Engineer: What is the target, and where does the starting nanobody sit on it?

Analyst: The target is the bacterial ribosomal silencing factor RsfS, a protein that keeps the two ribosomal subunits from joining. Structures and rankings here are all computed, not measured, so whether any of these nanobodies really binds is unknown. Numbering is sequential along each chain.

Target sequence: MTDPSEELTPYLSVVFGRKPRSVTAIDVRSLTSYTDTLIIVEAGSHRQVTSLAENIVTGLKAKNILSLGTEGIKEGEWALLDYGSPIIHIFETKAKAFYDLEGLWSDAPRLDLSGFETALKSPKDPS
Starting nanobody sequence: QVQLQESGGGLVQAGGSLRLSCTYSGQTSGIVSMGWFRQAPGKERETVATIIIFSGRTQYADAVKGRFTISRDNAKDTVYLEMNSLKPEDTAVYYCASGTLDSRLRPRANWGQGTQVTVSS

Structure prediction before any mutation:
Amino acid sequence: MTDPSEELTPYLSVVFGRKPRSVTAIDVRSLTSYTDTLIIVEAGSHRQVTSLAENIVTGLKAKNILSLGTEGIKEGEWALLDYGSPIIHIFETKAKAFYDLEGLWSDAPRLDLSGFETALKSPKDPS
Amino acid sequence: QVQLQESGGGLVQAGGSLRLSCTYSGQTSGIVSMGWFRQAPGKERETVATIIIFSGRTQYADAVKGRFTISRDNAKDTVYLEMNSLKPEDTAVYYCASGTLDSRLRPRANWGQGTQVTVSS
Repeated sequence: MTDPSEELTPYLSVVFGRKPRSVTAIDVRSLTSYTDTLIIVEAGSHRQVTSLAENIVTGLKAKNILSLGTEGIKEGEWALLDYGSPIIHIFETKAKAFYDLEGLWSDAPRLDLSGFETALKSPKDPS
Repeated sequence: QVQLQESGGGLVQAGGSLRLSCTYSGQTSGIVSMGWFRQAPGKERETVATIIIFSGRTQYADAVKGRFTISRDNAKDTVYLEMNSLKPEDTAVYYCASGTLDSRLRPRANWGQGTQVTVSS
């Protein structure tokens, strides 16, 4: 795992602030020229996909970060929020399992998101 | 493009068995998953079973667990749905679908034309 670049901080902060079921960030620079980072977000229902997508777009807009485009928000099975880099994919649990983006990119480096998780969740192991 | 051809549907008595087949062809290198879905009249299409092509990992709807099995044969580019202990509630048009990722990592579904399964009581 590697640390996320500071440019990703506003994206990750907004994403984690919306209480997703899970978040994975993948560095894809060595594997495609389309984008540098994929952020894969899991939601527990179609309605939560829609809510997360809308709230993330609004939260980033409040930080003067505008998407280049969005897709799938109303249907809620999968939504795409295109920021150039990153690109944010939001999947309902069954859709996430069906497309298995994380499995496709199993060789790509994962970013260490513990700094964002710690702010929203239980304390680290006290050892 | 990915092309899908289903076969194996038909009429069967309750408690009986059927095997559906779905052969895929065309630009198959982008396929990451295959699945069976069904739609009864007046209802929304629902997931029945899915399989990840490279890992073989499967998932099933609760209504079919223990009765249906999804599998694949890589040599024939074919995915199967073995349906056992069929109930009238399983009556529907069954669709094969592929999950693909394009070069921009956008997920896309491709659908077959469907095959009718009718389970008589």

In the starting model, CDR1 and CDR2 gather around target Phe98: binder Ser33 hydrogen-bonds to its backbone, Thr50 and Ile52 pack against it, and Val32 leans on target Tyr99. CDR3 covers the rest. Its Leu101 meets target Leu101 and Leu104, Arg104 lies against Tyr34, Leu105 touches Leu38 and Trp105, and Arg106 rests on Leu80. Pro107 sits among Trp78, Phe91 and Tyr99, while Arg108 forms a salt bridge with Glu71.

Engineer: Take Gly99Val + Arg108Gln, both in CDR3. How does that mutant fare?

Analyst: It ranks far worse than the start, which remains the running best. Gly99 makes only slight contact with target Phe98 and Tyr99, whereas Arg108 holds the salt bridge to Glu71. The mutant has no reliably modelled placement. Glutamine is neutral and cannot keep that salt bridge, which may contribute, but the pair doesn't show which substitution does the harm.

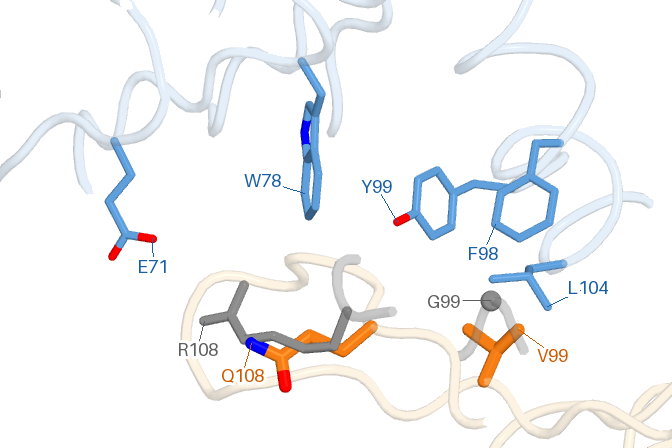
Close-up of Gly99Val + Arg108Gln, with old side chains in gray, new ones in orange and target residues, including Glu71, Phe98 and Tyr99, in blue. The close-ups each come from a single predicted structure, whose polar contacts are dashed; a bond that most other predictions lack is treated as absent in the text.

Engineer: And Arg106Asn, also in CDR3?

Analyst: Far worse again, so the start still leads. Arg106 lies along target Leu80, and with asparagine the model no longer settles on a dependable pose. Asparagine is shorter and uncharged, so the likely loss is the long, positively charged side chain.

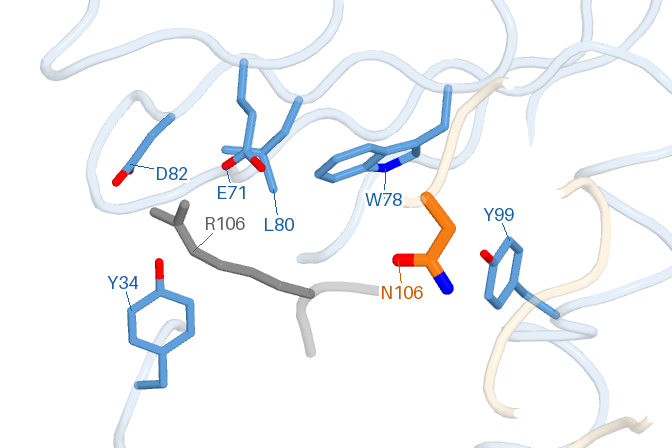
Close-up of Arg106Asn laid onto the earlier design's pose, near target Glu71, Trp78, Leu80 and Asp82.

Engineer: What about Gly35Asn in CDR1?

Analyst: This mutant ranks far worse, and the running best is unchanged. Gly35 has only a light contact with target Phe98, and the modelled placement is lost once asparagine replaces it. A plausible reason is size: glycine has no side chain, and asparagine adds a polar one close to a bulky aromatic.

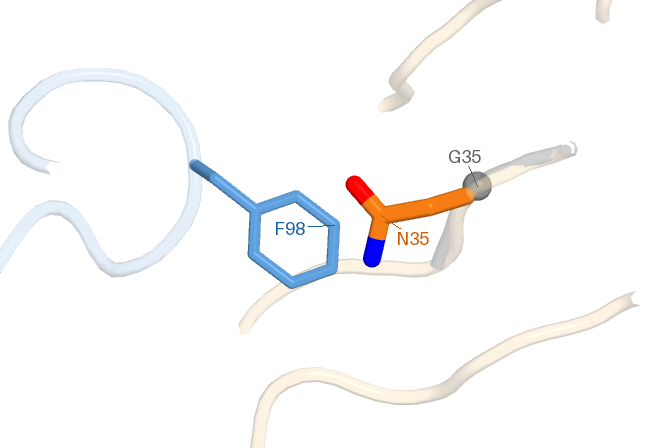
Close-up of Gly35Asn laid onto the earlier design's pose, with target Phe98.

Engineer: Next, Thr50Phe in CDR2.

Analyst: It ranks better and becomes the running best. Thr50 packs on target Phe98 alone; Phe50 packs on both Ala97 and Phe98, and the neighboring Ile52 now rests against target Asp100. The larger aromatic side chain probably offers more surface to this greasy patch.

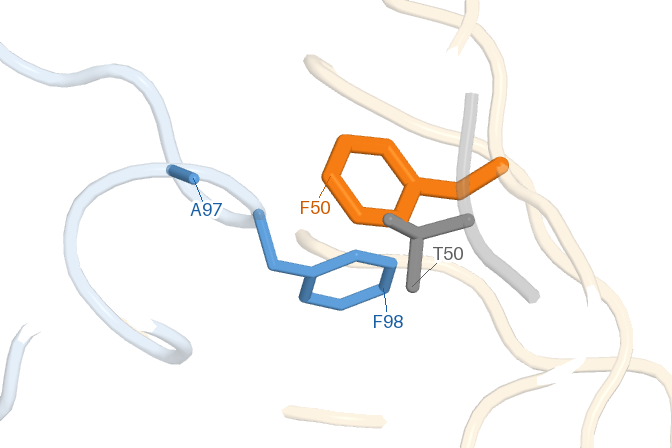
Close-up of Thr50Phe, with target Ala97 and Phe98.

Engineer: On that background, what does Ile52His + Arg104Tyr do?

Analyst: The pair ranks far worse, so Phe50 alone carries forward. In the running best, Ile52 packs on target Asp100. Arg104 packs on Tyr34, bonds to it through its own backbone, and makes a salt bridge with target Asp82. None of this survives in a trustworthy pose. Tyrosine lacks the positive charge for Asp82, a possible cause, though the histidine could equally be at fault.

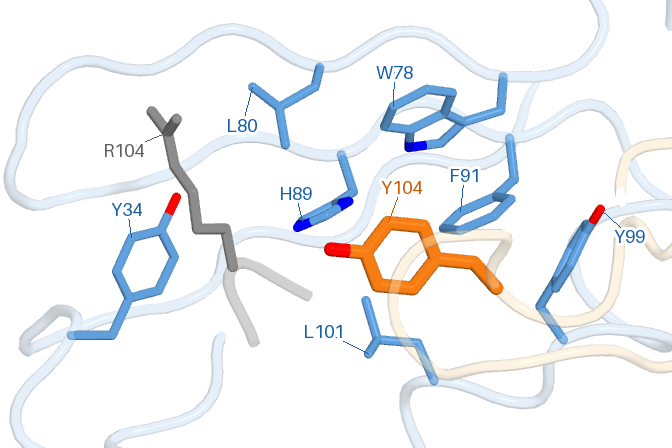
Close-up of Arg104Tyr laid onto the earlier design's pose, near target Tyr34, Leu80 and His89.

Engineer: Thr100Asp + Arg106Ala?

Analyst: That mutant also ranks far worse and is dropped. Thr100 only grazes target Tyr99, but Arg106 now pairs with target Glu71 and packs on Trp78. Alanine removes both the charge and most of the side chain, which fits the poor result of asparagine there. The aspartate's share can't be separated.

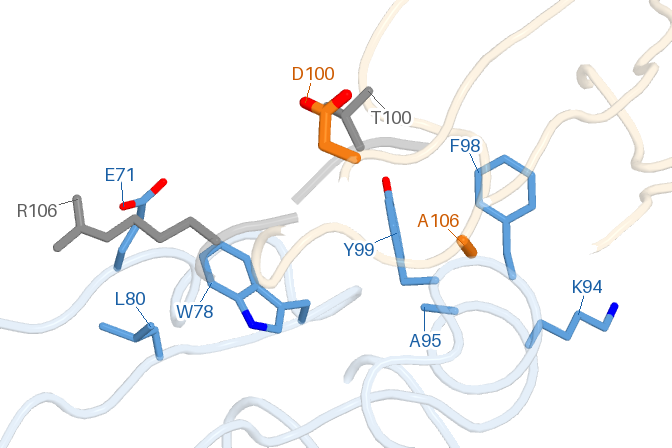
Close-up of Thr100Asp + Arg106Ala laid onto the earlier design's pose, near target Glu71, Trp78 and Tyr99.

Engineer: Arg104Val on its own, then?

Analyst: Ranking far worse, it leaves the running best in place. Here Arg104 is the only change, so this position matters by itself in the predictions. Valine is short and uncharged and can't form the salt bridge to target Asp82, which is the likeliest reason.

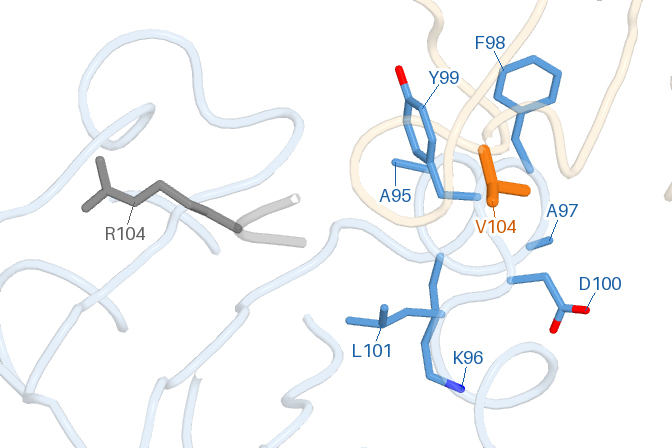
Close-up of Arg104Val laid onto the earlier design's pose, with target residues from Ala95 to Leu101.

Engineer: Now Leu101Tyr, in the binder's CDR3.

Analyst: It ranks better, and the running best now carries Phe50 and Tyr101. The binder's Leu101 packs on the target's Leu101 only. Tyr101 reaches target Tyr99, Leu101 and Leu104, and its side chain hydrogen-bonds to the backbone of Tyr99. Tyrosine suits the spot, it seems, because it brings both an aromatic ring and a polar hydroxyl.

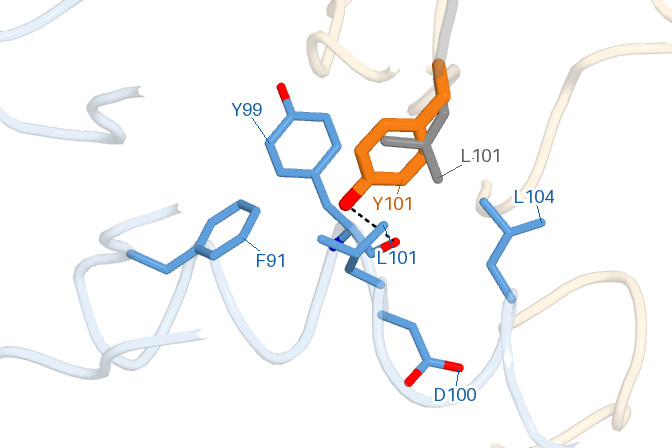
Close-up of Leu101Tyr, with target Tyr99, Leu101 and Leu104.

Engineer: What happens with Met34Glu + Arg108Glu?

Analyst: The mutant ranks far worse and is not kept. Met34, in CDR1, lightly touches target Phe98, and Arg108 bridges to target Glu71. A glutamate at 108 would put two negative charges face to face, a reasonable suspect. Still, Met34Glu also places a charge near an aromatic, and the two are not tested apart.

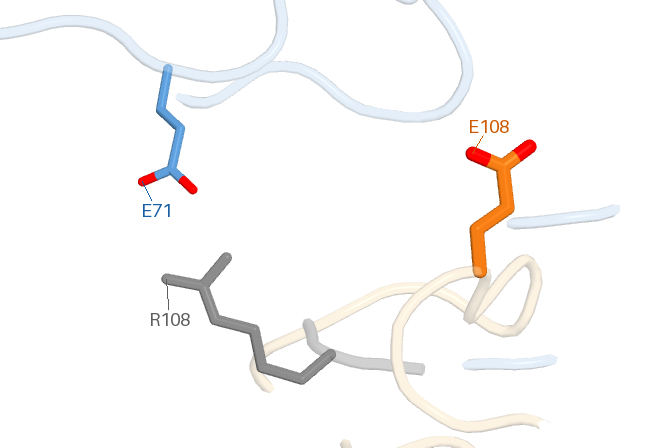
Close-up of Arg108Glu laid onto the earlier design's pose, with target Glu71.

Engineer: Phe54Tyr in CDR2?

Analyst: It ranks about level with the running best, which stays. Phe54 has no lasting contact with the target, while Tyr54 packs on target Gly103 and its side chain hydrogen-bonds to that residue's backbone. The contacts don't explain why this gain brings no benefit.

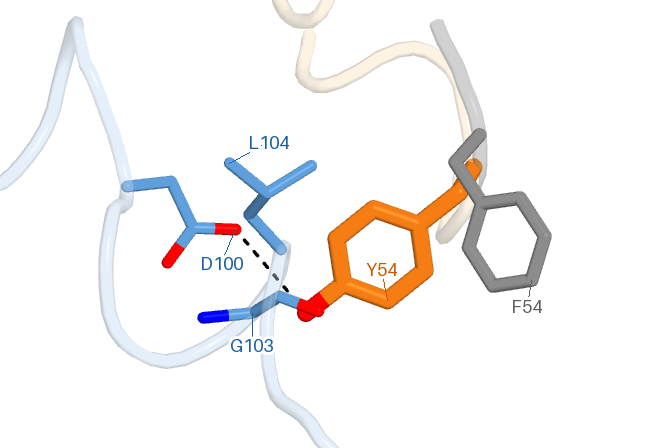
Close-up of Phe54Tyr, with target Asp100, Gly103 and Leu104.

Engineer: How about Leu105Asn, in CDR3?

Analyst: There is no real change in rank, and the running best keeps its leucine. Leu105 packs on target Tyr34, Leu38 and Trp105; Asn105 merely brushes Tyr34 and His89, and Arg104 stops packing on Tyr34. Losing that much greasy contact might be expected to cost something, and the contacts don't say why it doesn't.

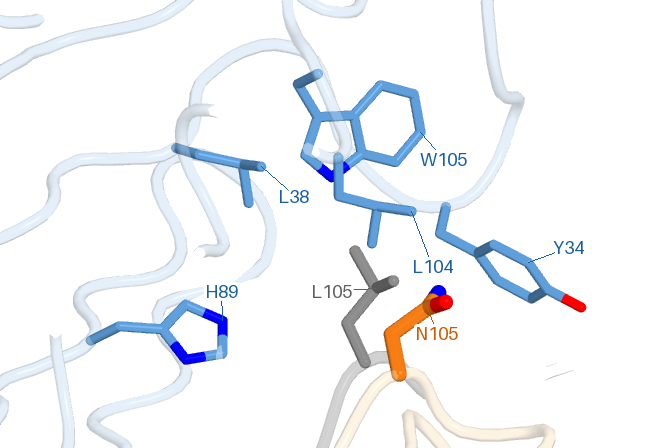
Close-up of Leu105Asn, with target Tyr34, Leu38, His89 and Trp105.

Engineer: And Arg57His in CDR2?

Analyst: Another near tie, so nothing is carried forward. Arg57 only skims target Ala97 and Asp100, and His57 has no lasting contact at all. With so little there to lose, an even result is unsurprising.

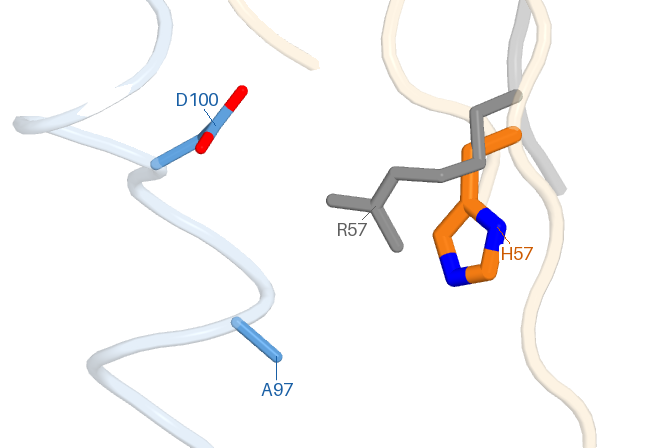
Close-up of Arg57His, with target Ala97 and Asp100.

Engineer: Consider Phe50Leu + Thr100Pro.

Analyst: Together they rank far worse, and Phe50 stays. That phenylalanine packs on target Ala97 and Phe98, while Thr100 just grazes Tyr99. Leucine is greasy but smaller and not aromatic, and proline stiffens the loop. Either could be responsible.

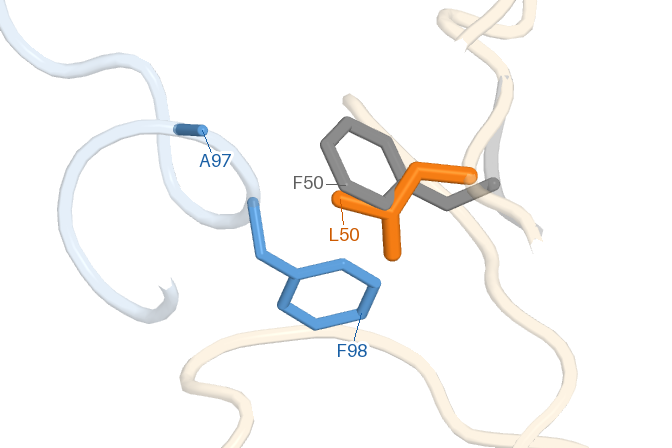
Close-up of Phe50Leu laid onto the earlier design's pose, with target Ala97 and Phe98.

Engineer: Ser33Tyr in CDR1?

Analyst: Far worse, with the running best untouched. Ser33 is small, packs on target Phe98, and uses its side chain to hydrogen-bond to that residue's backbone. Tyrosine also has a hydroxyl, so its bulk in a tight spot is the more likely problem.

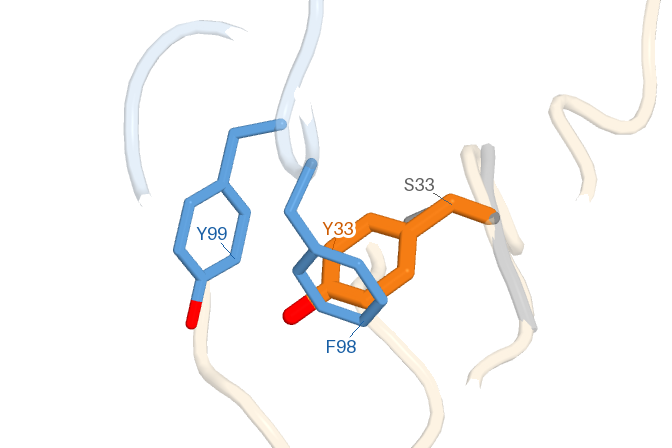
Close-up of Ser33Tyr laid onto the earlier design's pose, with target Phe98 and Tyr99.

Engineer: What does Pro107Gly do?

Analyst: It ranks far worse and is set aside. Pro107 nestles against three target aromatics: Trp78, Phe91 and Tyr99. Glycine has no side chain to offer them and probably also loosens the loop.

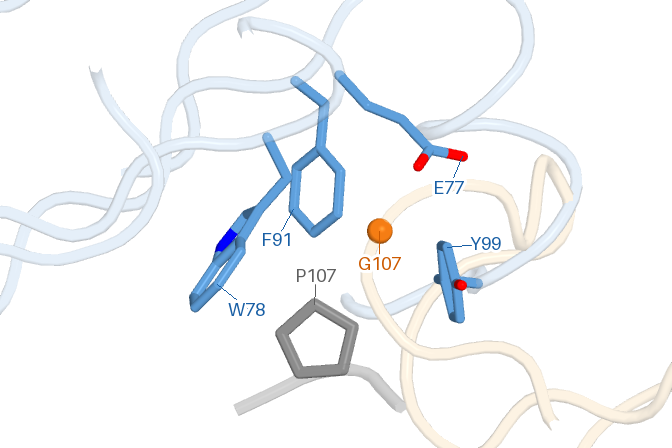
Close-up of Pro107Gly laid onto the earlier design's pose, with target Trp78, Phe91 and Tyr99.

Engineer: Then Arg106Leu, which keeps some bulk.

Analyst: Even so, it ranks far worse, and arginine stays. Leu106 still packs on target Glu71, Trp78 and Leu80, but Arg106's hydrogen bond to Tyr34 and salt bridge to Glu71 are gone, as is Tyr101's bond to the backbone of Tyr99. Since the packing persists, the missing charge and polar contacts look like the main loss.

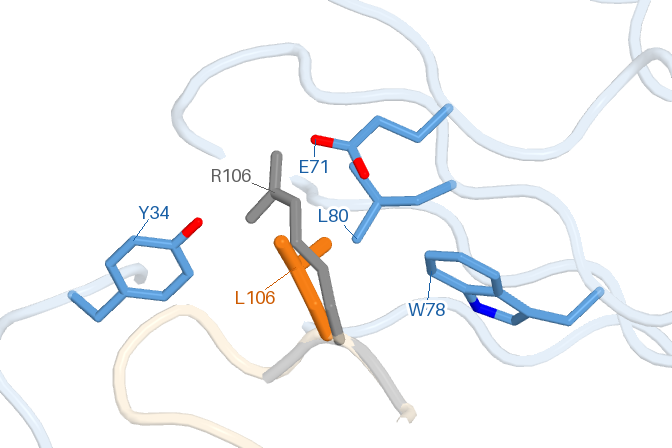
Close-up of Arg106Leu, with target Tyr34, Glu71, Trp78 and Leu80.

Engineer: And Thr100Tyr + Leu105Met, both in CDR3?

Analyst: This mutant ranks better and is the new running best. Tyr100 grazes target Tyr99 much as Thr100 does. Met105 keeps its packing on Tyr34 and Trp105 but gives up Leu38, and Arg104 no longer packs on Tyr34. The contacts don't account for the improvement, nor does the pair show which substitution earns it.

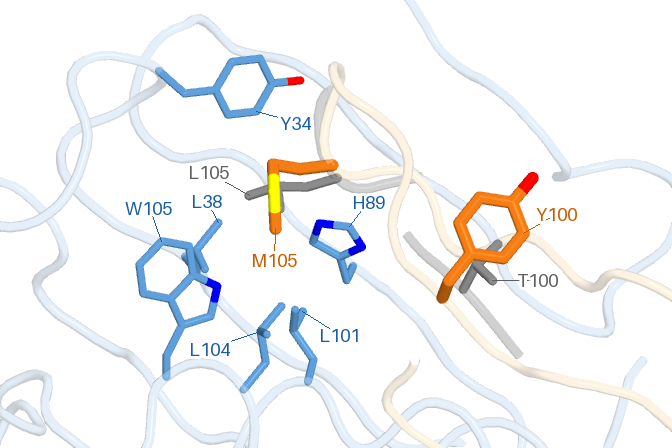
Close-up of Thr100Tyr + Leu105Met, with target Tyr34, Leu38 and Trp105.

Engineer: Which design stands at the end?

Analyst: That last mutant is the overall best, carrying Thr50Phe, Thr100Tyr, Leu101Tyr and Leu105Met. It ranks far better than the start, with a confidently predicted interface.

Final nanobody sequence: QVQLQESGGGLVQAGGSLRLSCTYSGQTSGIVSMGWFRQAPGKERETVAFIIIFSGRTQYADAVKGRFTISRDNAKDTVYLEMNSLKPEDTAVYYCASGYYDSRMRPRANWGQGTQVTVSS

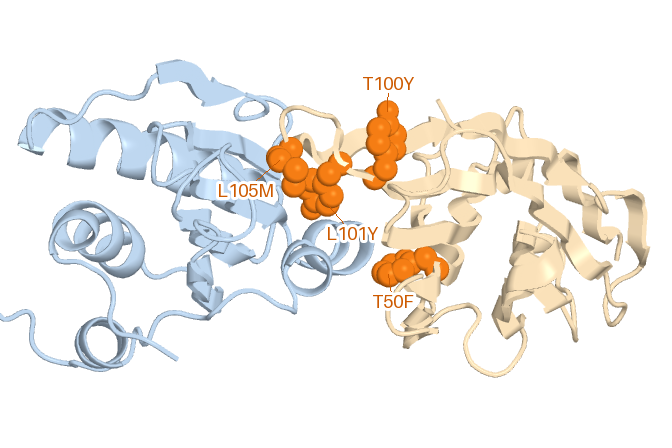
The whole final complex, with the target in pale blue, the binder in pale orange and the side chains that differ from the start as orange spheres.

Engineer: So what does this target want from a binder?

Analyst: The predictions favor a greasy, partly aromatic surface flanked by positive charge. Around target Ala97 and Phe98, they favor a large aromatic at binder position 50, with small residues kept at 33 and 35. Position 101 suits tyrosine, which can pack on Tyr99, Leu101 and Leu104 and also hydrogen-bond. Pro107 belongs among Trp78, Phe91 and Tyr99, and glycine is a poor substitute.

Arginine is favored at 106, where asparagine, alanine and leucine all accompany far worse ranks; leucine shows that packing alone is not enough beside Glu71. Arg104 should stay too, though the reason is less sure: the final model shows only its backbone bond to Tyr34, without the salt bridge to Asp82. Arg108 also faces Glu71, and keeping it is prudent, but its replacements are only ever tested alongside other changes.

Positions 54, 57 and 105 look more forgiving, at least to the single substitutions tried. Methionine at 105 and tyrosine at 100 do well together, with the credit unresolved. What to avoid is bulk against Phe98 at positions 33 and 35, and the loss of positive charge at 104 and 106.